Side-chain replacements in a minibinder directed at a GrpB family protein

The target was a GrpB family protein, with the sequence: MATHNPVELVPYDPQWPQAFQRIRERLLALLPQALSIDHIGSTSIPGMMAKPLIDIDIVLPGLEHIEDATHKLLAEGYEPRGNRYDDDVWAFLSKGSVPAERVYLCPEGNGTHRNRLAFLDYLIAHPQAAADYAALKRRLAAEFRMDGDSYTAHKREFVDAIVARALAGDG

The starting design was a 72-residue minibinder: MMTPHEQRLADLFFFQMELYSIKKKIEEEPLDPEVAEILRRIHDEGMVEFERLRAELPDYGEGYGSGYGSPF

The predicted pose of the binder on its target:
């Protein structure tokens, strides 16, 4: 198996919302103290081509609850993926499911979670921005087909600009 | 039941959580300068060990940056 991170975008699957709801029900039963369980990422945007991953933010009251939730996710077979940017957001991956699930544990008030929701809400409310993002993703996937890290890095500038606009109240 | 590999990923994850907690304490609490220096040394030494262990587990972190949802 190759060690690089290939980029494989697929057309929007209208079953993704139902897949998320089934996952959400299971996660809420597992983690009844979750303050919210949110569908994030491109699979939460109707009509958006995306990697076929259900990205999920689980908001918990604080670190003690995040440690407890970690033990429960590990017992459910999720693989821990760590913390990437010195932010209190902890990632897990379930590669055995279809679609795959990428779960993030976040404390209440976490800025990364807020930014993820702001980005998604803005794109849902602004079809031209969503179209621009889709066009960007197609271009970058073609350019960085076998280099998922570069694909992700080059999208960051667009994502940051949208978040800044959303938080400034323009959206 | 976790495999030995899965246990190693989990151990590294919890180690990272400990290091993150120390980092946040240094950044956010009004600490005596001598205490802050001790904690920074513990954190820095721990990060060296964390990176050594992470190098042995190349799938730690994989998939985290797959084009969406990366933390800022």
């Amino acid at each position: 198996m190759a060690t690089h991170n290939p980029v494989e975008l697929v057309p929007y699957d209208p079953q993704w919302p139902q897949a998320f709801q089934r996952i959400r029900e299971r996660l809420l039963a597992l983690l009844p103290q979750a303050l919210s369980i949110d569908h994030i990422g491109s699979t939460s945007i109707p009509g958006m081509m995306a990697k076929p991953l259900i990205d999920i933010d689980i908001v918990l009251p604080g670190l003690e609850h995040i440690e407890d939730a970690t033990h429960k996710l590990l017992a459910e077979g999720y693989e821990p993926r760590g913390n990437r940017y010195d932010d209190d957001v902890w990632a897990f991956l379930s590669k055995g499911s279809v679609p795959a699930e990428r779960v993030y544990l976040c404390p209440e008030g976490n800025g990364t979670h807020r930014n993820r929701l702001a980005f998604l809400d803005y794109l849902i409310a602004h079809p031209q921005a969503a179209a621009d993002y889709a066009a960007l993703k197609r271009r970058l996937a073609a350019e960085f087909r076998m280099d998922g890290d570069s694909y992700t890095a080059h999208k960051r500038e667009f994502v940051d600009a949208i978040v800044a606009r959303a938080l400034a109240g323009d959206g | 039941m976790m495999t030995p590999h899965e246990q190693r990923l989990a151990d590294l994850f919890f180690f990272q959580m400990e290091l993150y907690s120390i980092k946040k304490k240094i950044e956010e609490e009004p600490l005596d300068p001598e205490v802050a220096e001790i904690l920074r040394r513990i954190h820095d030494e721990g990060m060296v060990e964390f990176e050594r262990l992470r190098a042995e587990l190349p799938d730690y972190g994989e998939g985290y940056g797959s084009g969406y949802g990366s933390p800022f």

All structures were computed, and every effect on binding reported here came from a calculation, not from an experiment.

(1) The first round introduced M2→L and Y64→F into the binder, and binding was predicted to strengthen. Y64, in a loop, had packed against target A91 and Y104. F64 kept both, added R81, F92, L93 and R102, and hydrogen-bonded through its backbone to R84, whereas L2 largely gave up the methionine's contact with target L74. Losing the hydroxyl may have let the ring settle into a partly nonpolar site, although neither replacement was tested alone. This design became the current lead.

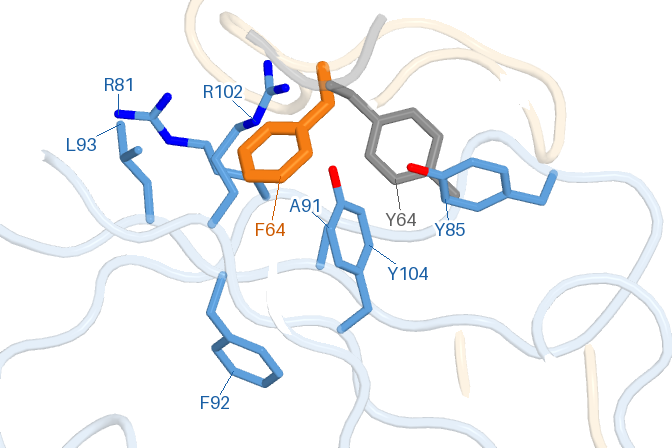
Y64→F among target R81, A91, F92, L93, R102 and Y104, with the old side chain in gray, the new one in orange and target residues in blue. Here and below, any dashes link polar atoms that lie close in one sampled model; the text follows the consensus of the predictions, so the two can differ.

(2) G61→N, in the same binder loop, came out ahead in the prediction. The glycine had hydrogen-bonded through its backbone to target R81 and R84. Asparagine instead bonded to the R81 backbone with its side chain and packed against R84. A short amide plausibly suited this exposed stretch of target backbone, and N61 was carried forward.

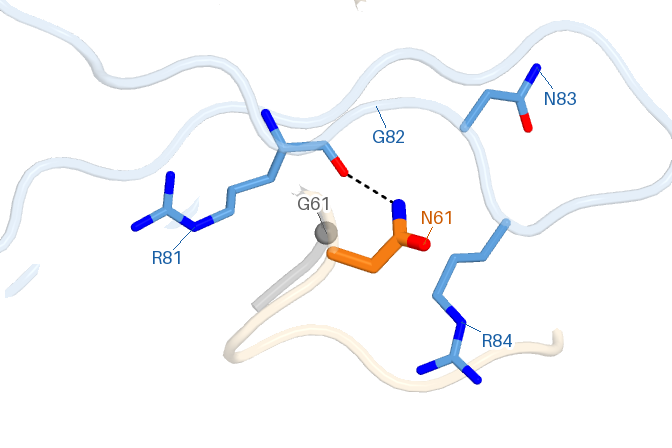
G61→N beside target R81, G82, N83 and R84.

(3) With Y68→N and S70→R in the binder loop, predicted affinity was lower. Y68 had rested against target T112, N115, V159 and V163, with a hydrogen bond to D160 and a backbone bond to R116. The smaller asparagine retained none of these. R70 reached target Y85 and R156, but placed its positive charge near that of R156. Either change could have contributed, and the current lead stood.

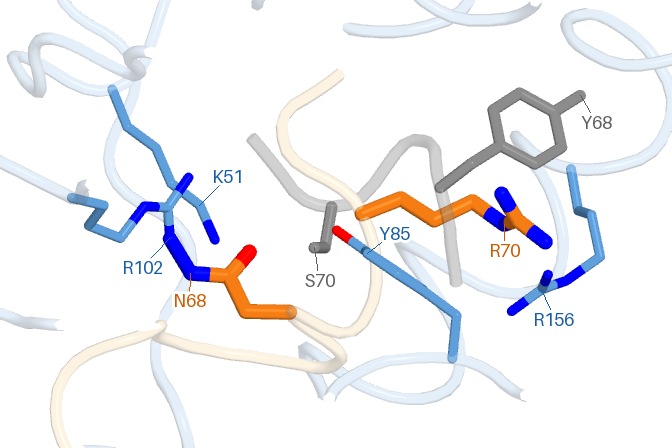
Y68→N and S70→R near target K51, Y85, R102 and R156, with the old binder overlaid on the new pose.

(4) The binder loop replacements Y60→Q and N61→H were predicted to be strongly deleterious. Q60 lost the tyrosine's packing on target G82, while H61 exchanged the asparagine's contacts with R81 and R84 for packing and a hydrogen bond at E79. The binder shifted on the target, suggesting that this part of the loop helped to position it. Both were discarded.

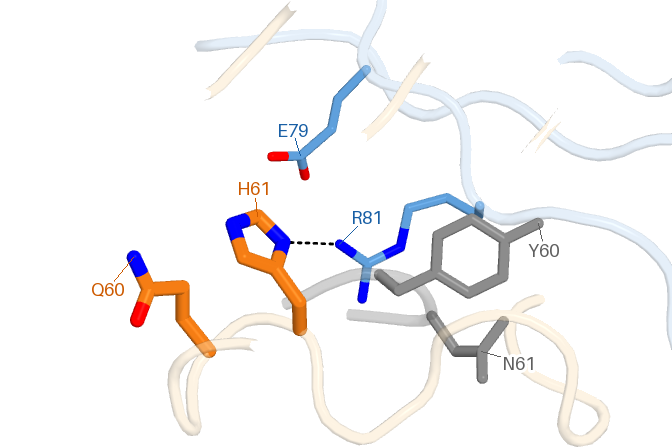
N61→H and Y60→Q near target E79 and R81, with the old binder superimposed on the new pose.

(5) Pairing L9→Y, in the binder's first helix, with Y60→Q gave much weaker predicted binding. Like the leucine, Y9 only grazed target P80, and Q60 found no stable partner. The pose moved again, and binder N61 lost its hold on target R81 and R84. The recurrence pointed toward the loss of Y60, without isolating it, and the current lead was retained.

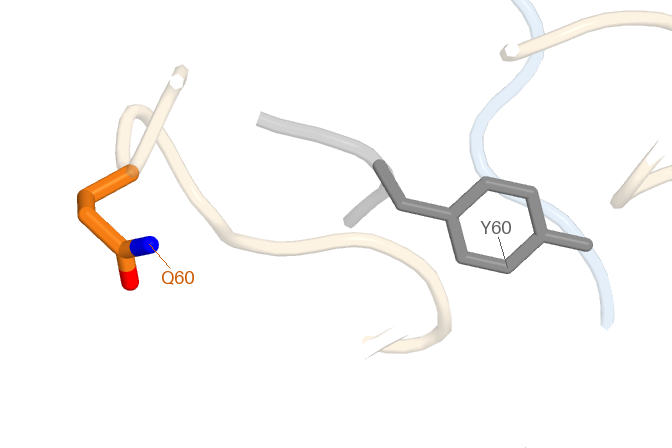
Y60→Q, with the old binder overlaid on the new pose and no target residue near enough to be drawn.

(6) A binder carrying Y68→H and F72→G came out behind in the prediction. The terminal F72 had nestled among target I40, G41, I45, R116, F119, L120 and Y133, a largely hydrophobic pocket that glycine had no side chain to fill. H68 also left the tyrosine's site, and binder P71 lost its contacts with target I40 and S42. The tail appeared to have come loose, and the pair was dropped.

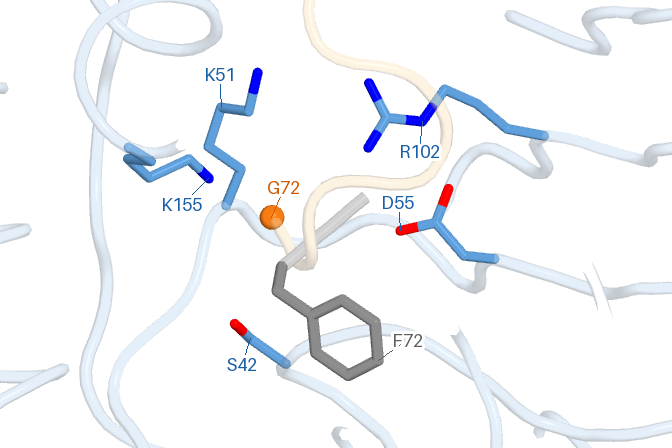
F72→G near target S42, K51, D55, R102 and K155, with the old binder laid over the new pose.

(7) Together, F13→M and S70→R were predicted to weaken binding. In the binder helix, methionine preserved the phenylalanine's packing on target P80, G82, W90 and F92 but lost T70. R70 formed a salt bridge with target D160, yet again lay near R156, and binder Y68 slipped off target T112 and N115. The new ion pair apparently did not offset these costs, so the current lead remained.

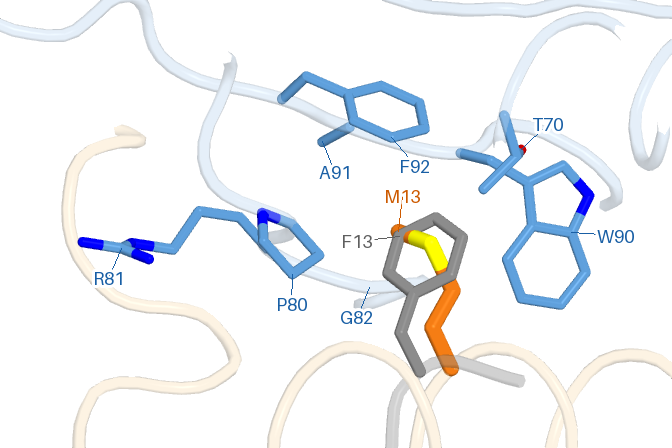
F13→M amid target T70, P80, G82, W90 and F92.

(8) Predicted affinity was lower for the binder with M17→K and F72→L. The helical K17 still touched target I66 and W90 but lost the methionine's contact with E67, forming no salt bridge despite their opposite charges. L72 packed only on target R116 and F119, suggesting that leucine, though hydrophobic, filled the pocket less completely. Neither was kept.

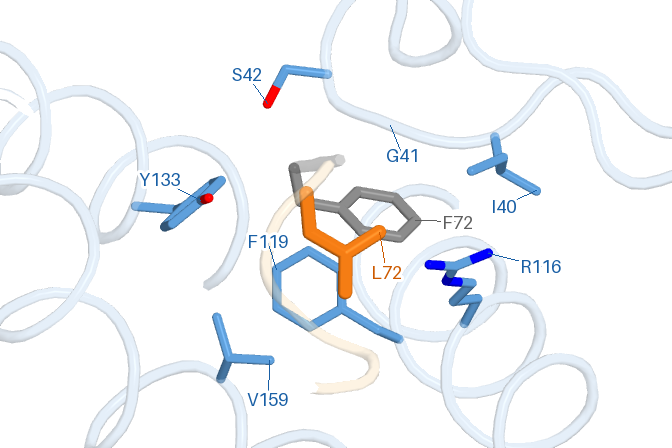
F72→L with target I40, G41, S42, R116, F119, Y133 and V159.

(9) G67→P with F72→Y, both in the binder's tail, was predicted to be deleterious. Proline packed on target R84 and Y85, which glycine had only brushed. Y72 contacted target R116, F119 and V159 but no longer I40, G41, I45 or L120, and binder Y68 lost T112, N115 and R116. The hydroxyl may have fitted the pocket poorly, or proline may have redirected the loop. The current lead was unchanged.

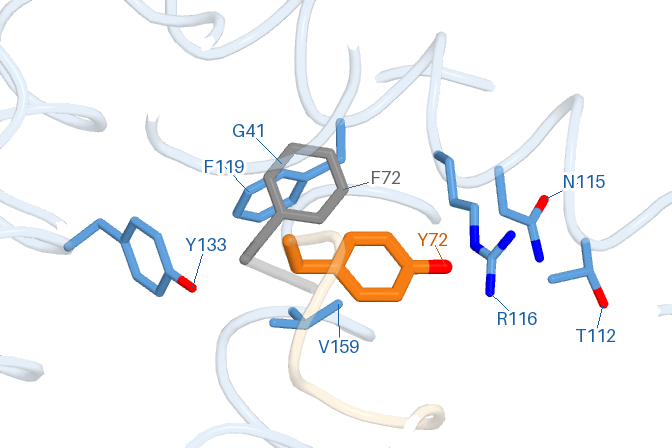
F72→Y with target G41, R116, F119, Y133 and V159.

(10) The single binder replacement S66→G led to weaker predicted binding. Serine had packed against target R84, and glycine did not. Binder N61 also lost R84, and Y68 lost target T112 and N115. Glycine's greater freedom probably unsettled the loop on both sides, so serine stayed.

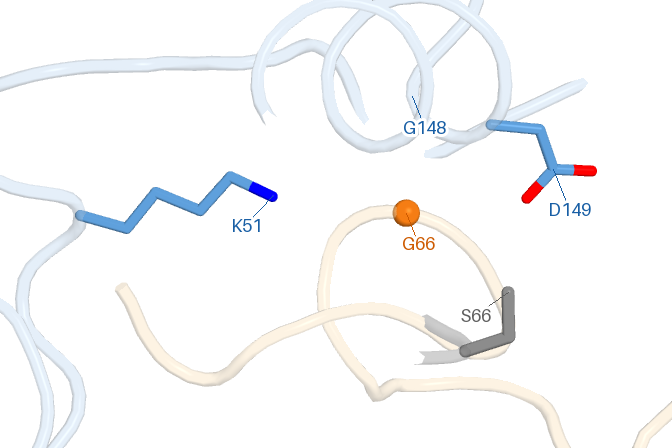
S66→G near target K51, G148 and D149, with the old binder overlaid on the new pose.

(11) Y68→R combined with F72→L came out behind the current lead in the prediction and was set aside. Binder R68 made no lasting contact with the target. L72 reached target R116, F119 and V159 but again missed I40, G41, I45 and L120, while binder P71 lost I40 and S42. As in round 6, removing both aromatic rings seemed to loosen the tail.

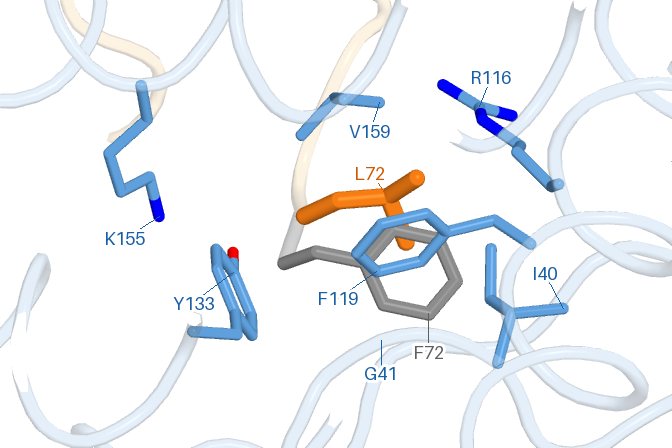
F72→L beside target I40, G41, R116, F119, Y133 and V159.

(12) For the binder with Q16→H and Y68→R, predicted affinity was far lower. In the helix, H16 kept the glutamine's packing on target N83 and W90 and added G82, but lost the hydrogen bond to the N83 backbone. R68 abandoned the tyrosine's site, and binder N61 no longer bonded to target R81. Losses in both helix and loop may explain the size of the effect. The pair was not adopted.

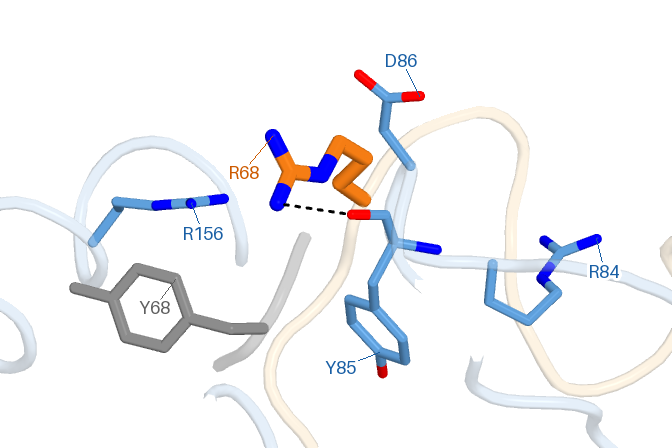
Y68→R near target R84, Y85, D86 and R156, with the old binder superimposed on the new pose.

(13) F13→Y and Y60→K in the binder were together predicted to weaken binding. Y13 retained all the phenylalanine's packing and added a hydrogen bond to target T70, but K60 made no consistent contact. The pose shifted, as in the other rounds that removed Y60, and binder M17 and Y20 lost contacts with target I66, D87 and D88. Any benefit of Y13 could not be separated out, and the current lead stood.

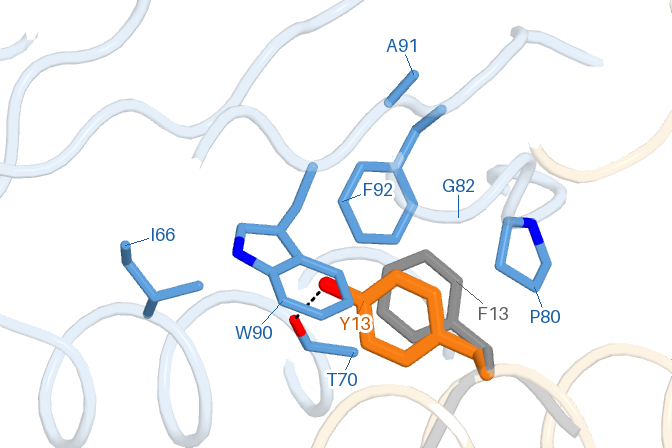
F13→Y among target T70, P80, G82, W90 and F92.

(14) The binder helix replacements L9→R and Q16→E were predicted to be beneficial. Where leucine had merely skimmed the target, R9 packed on E79 and P80 and hydrogen-bonded to the P80 backbone, despite the like charge of R81 nearby. E16 preserved the glutamine's packing on target N83 and W90 and its bond to the N83 backbone. The new contacts belonged to arginine, but the two effects were not separated. Both entered the current lead.

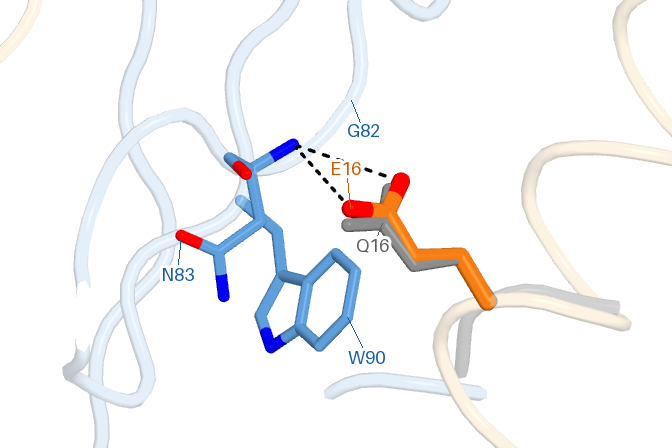
Q16→E beside target G82, N83 and W90.

(15) Y20→W, further along the binder helix, was predicted to be essentially neutral. Tryptophan kept the packing on target D87, D88 and W90 and added D86, but lost the tyrosine's hydrogen bond to the D88 backbone. Broader contact may have balanced the missing bond, and tyrosine was retained.

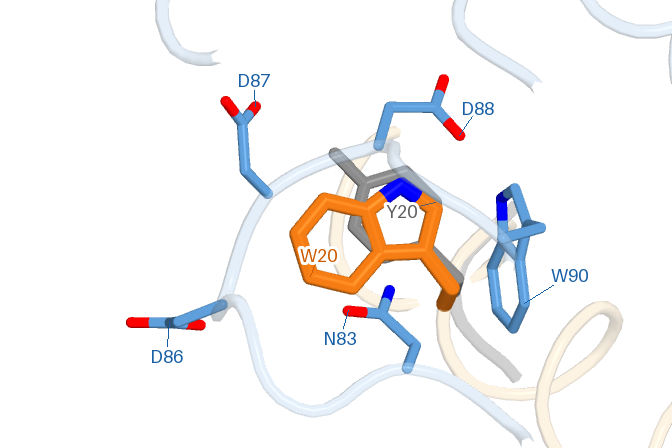
Y20→W against target D86, D87, D88 and W90.

(16) With G65→S and Y68→R in the binder loop, predicted binding was weaker. Serine gained a hydrogen bond to target D149 and packing on T152, where glycine had made only marginal contacts elsewhere. R68 formed a salt bridge with target D160 but lost the tyrosine's packing on T112, N115, V159 and V163. The polar gains seemingly could not substitute for the ring, and neither replacement was carried forward.

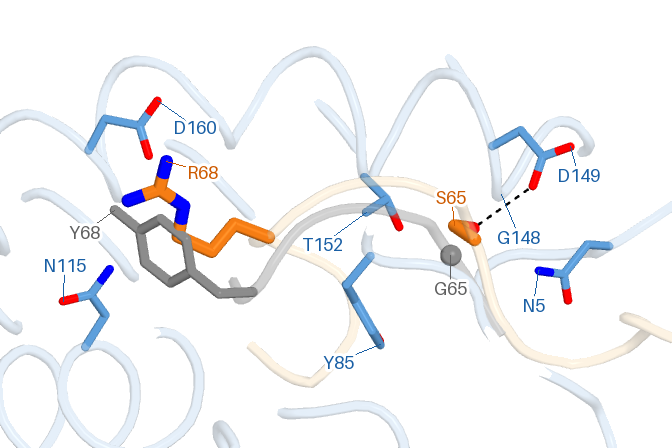
Y68→R and G65→S with target N115, D149, T152 and D160.

The best design came from round 14 and carried M2→L, L9→R, Q16→E, G61→N and Y64→F. Its predicted binding was much stronger than that of the starting design, and its interface was modelled with confidence.

Its sequence was: MLTPHEQRRADLFFFEMELYSIKKKIEEEPLDPEVAEILRRIHDEGMVEFERLRAELPDYNEGFGSGYGSPF

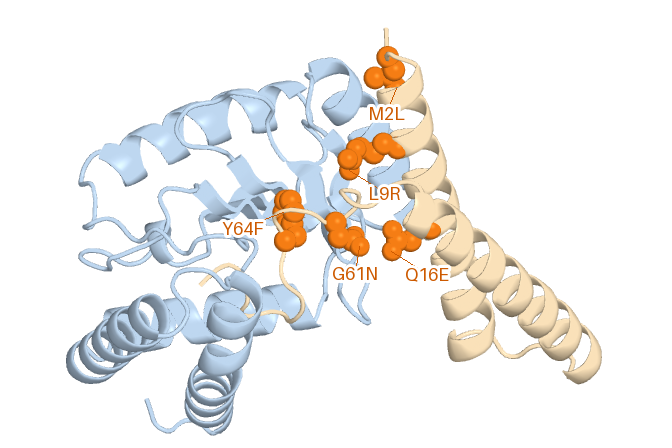
The whole final complex, with the target in pale blue, the binder in pale orange and side chains differing from the start as orange spheres.

On the binder helix, the predictions favored a largely nonpolar face: F13 over target P80, W90 and F92, M17 against I66 and W90, and the untested F14 against T70, H71 and L74. Beside it lay side chains able to bond to the target backbone, with arginine at 9 reaching P80 and glutamate or glutamine at 16 reaching N83. Position 20 accepted either tyrosine or tryptophan.

In the binder loop, they favored Y60 on target G82, N61 at the R81 backbone, F64 among A91, F92, L93 and Y104, and S66 against R84. The tail did best with Y68 spanning target V159, D160 and V163, and F72 in the pocket lined by I40, I45, F119 and L120. The predictions disfavored glycine at 66, arginine at 70 near target R156, and every design that replaced Y60, Y68 or F72, although only the glycine was tested alone. Overall, they favored preserving aromatic packing and adding hydrogen bonds to the target backbone over trading that packing for salt bridges.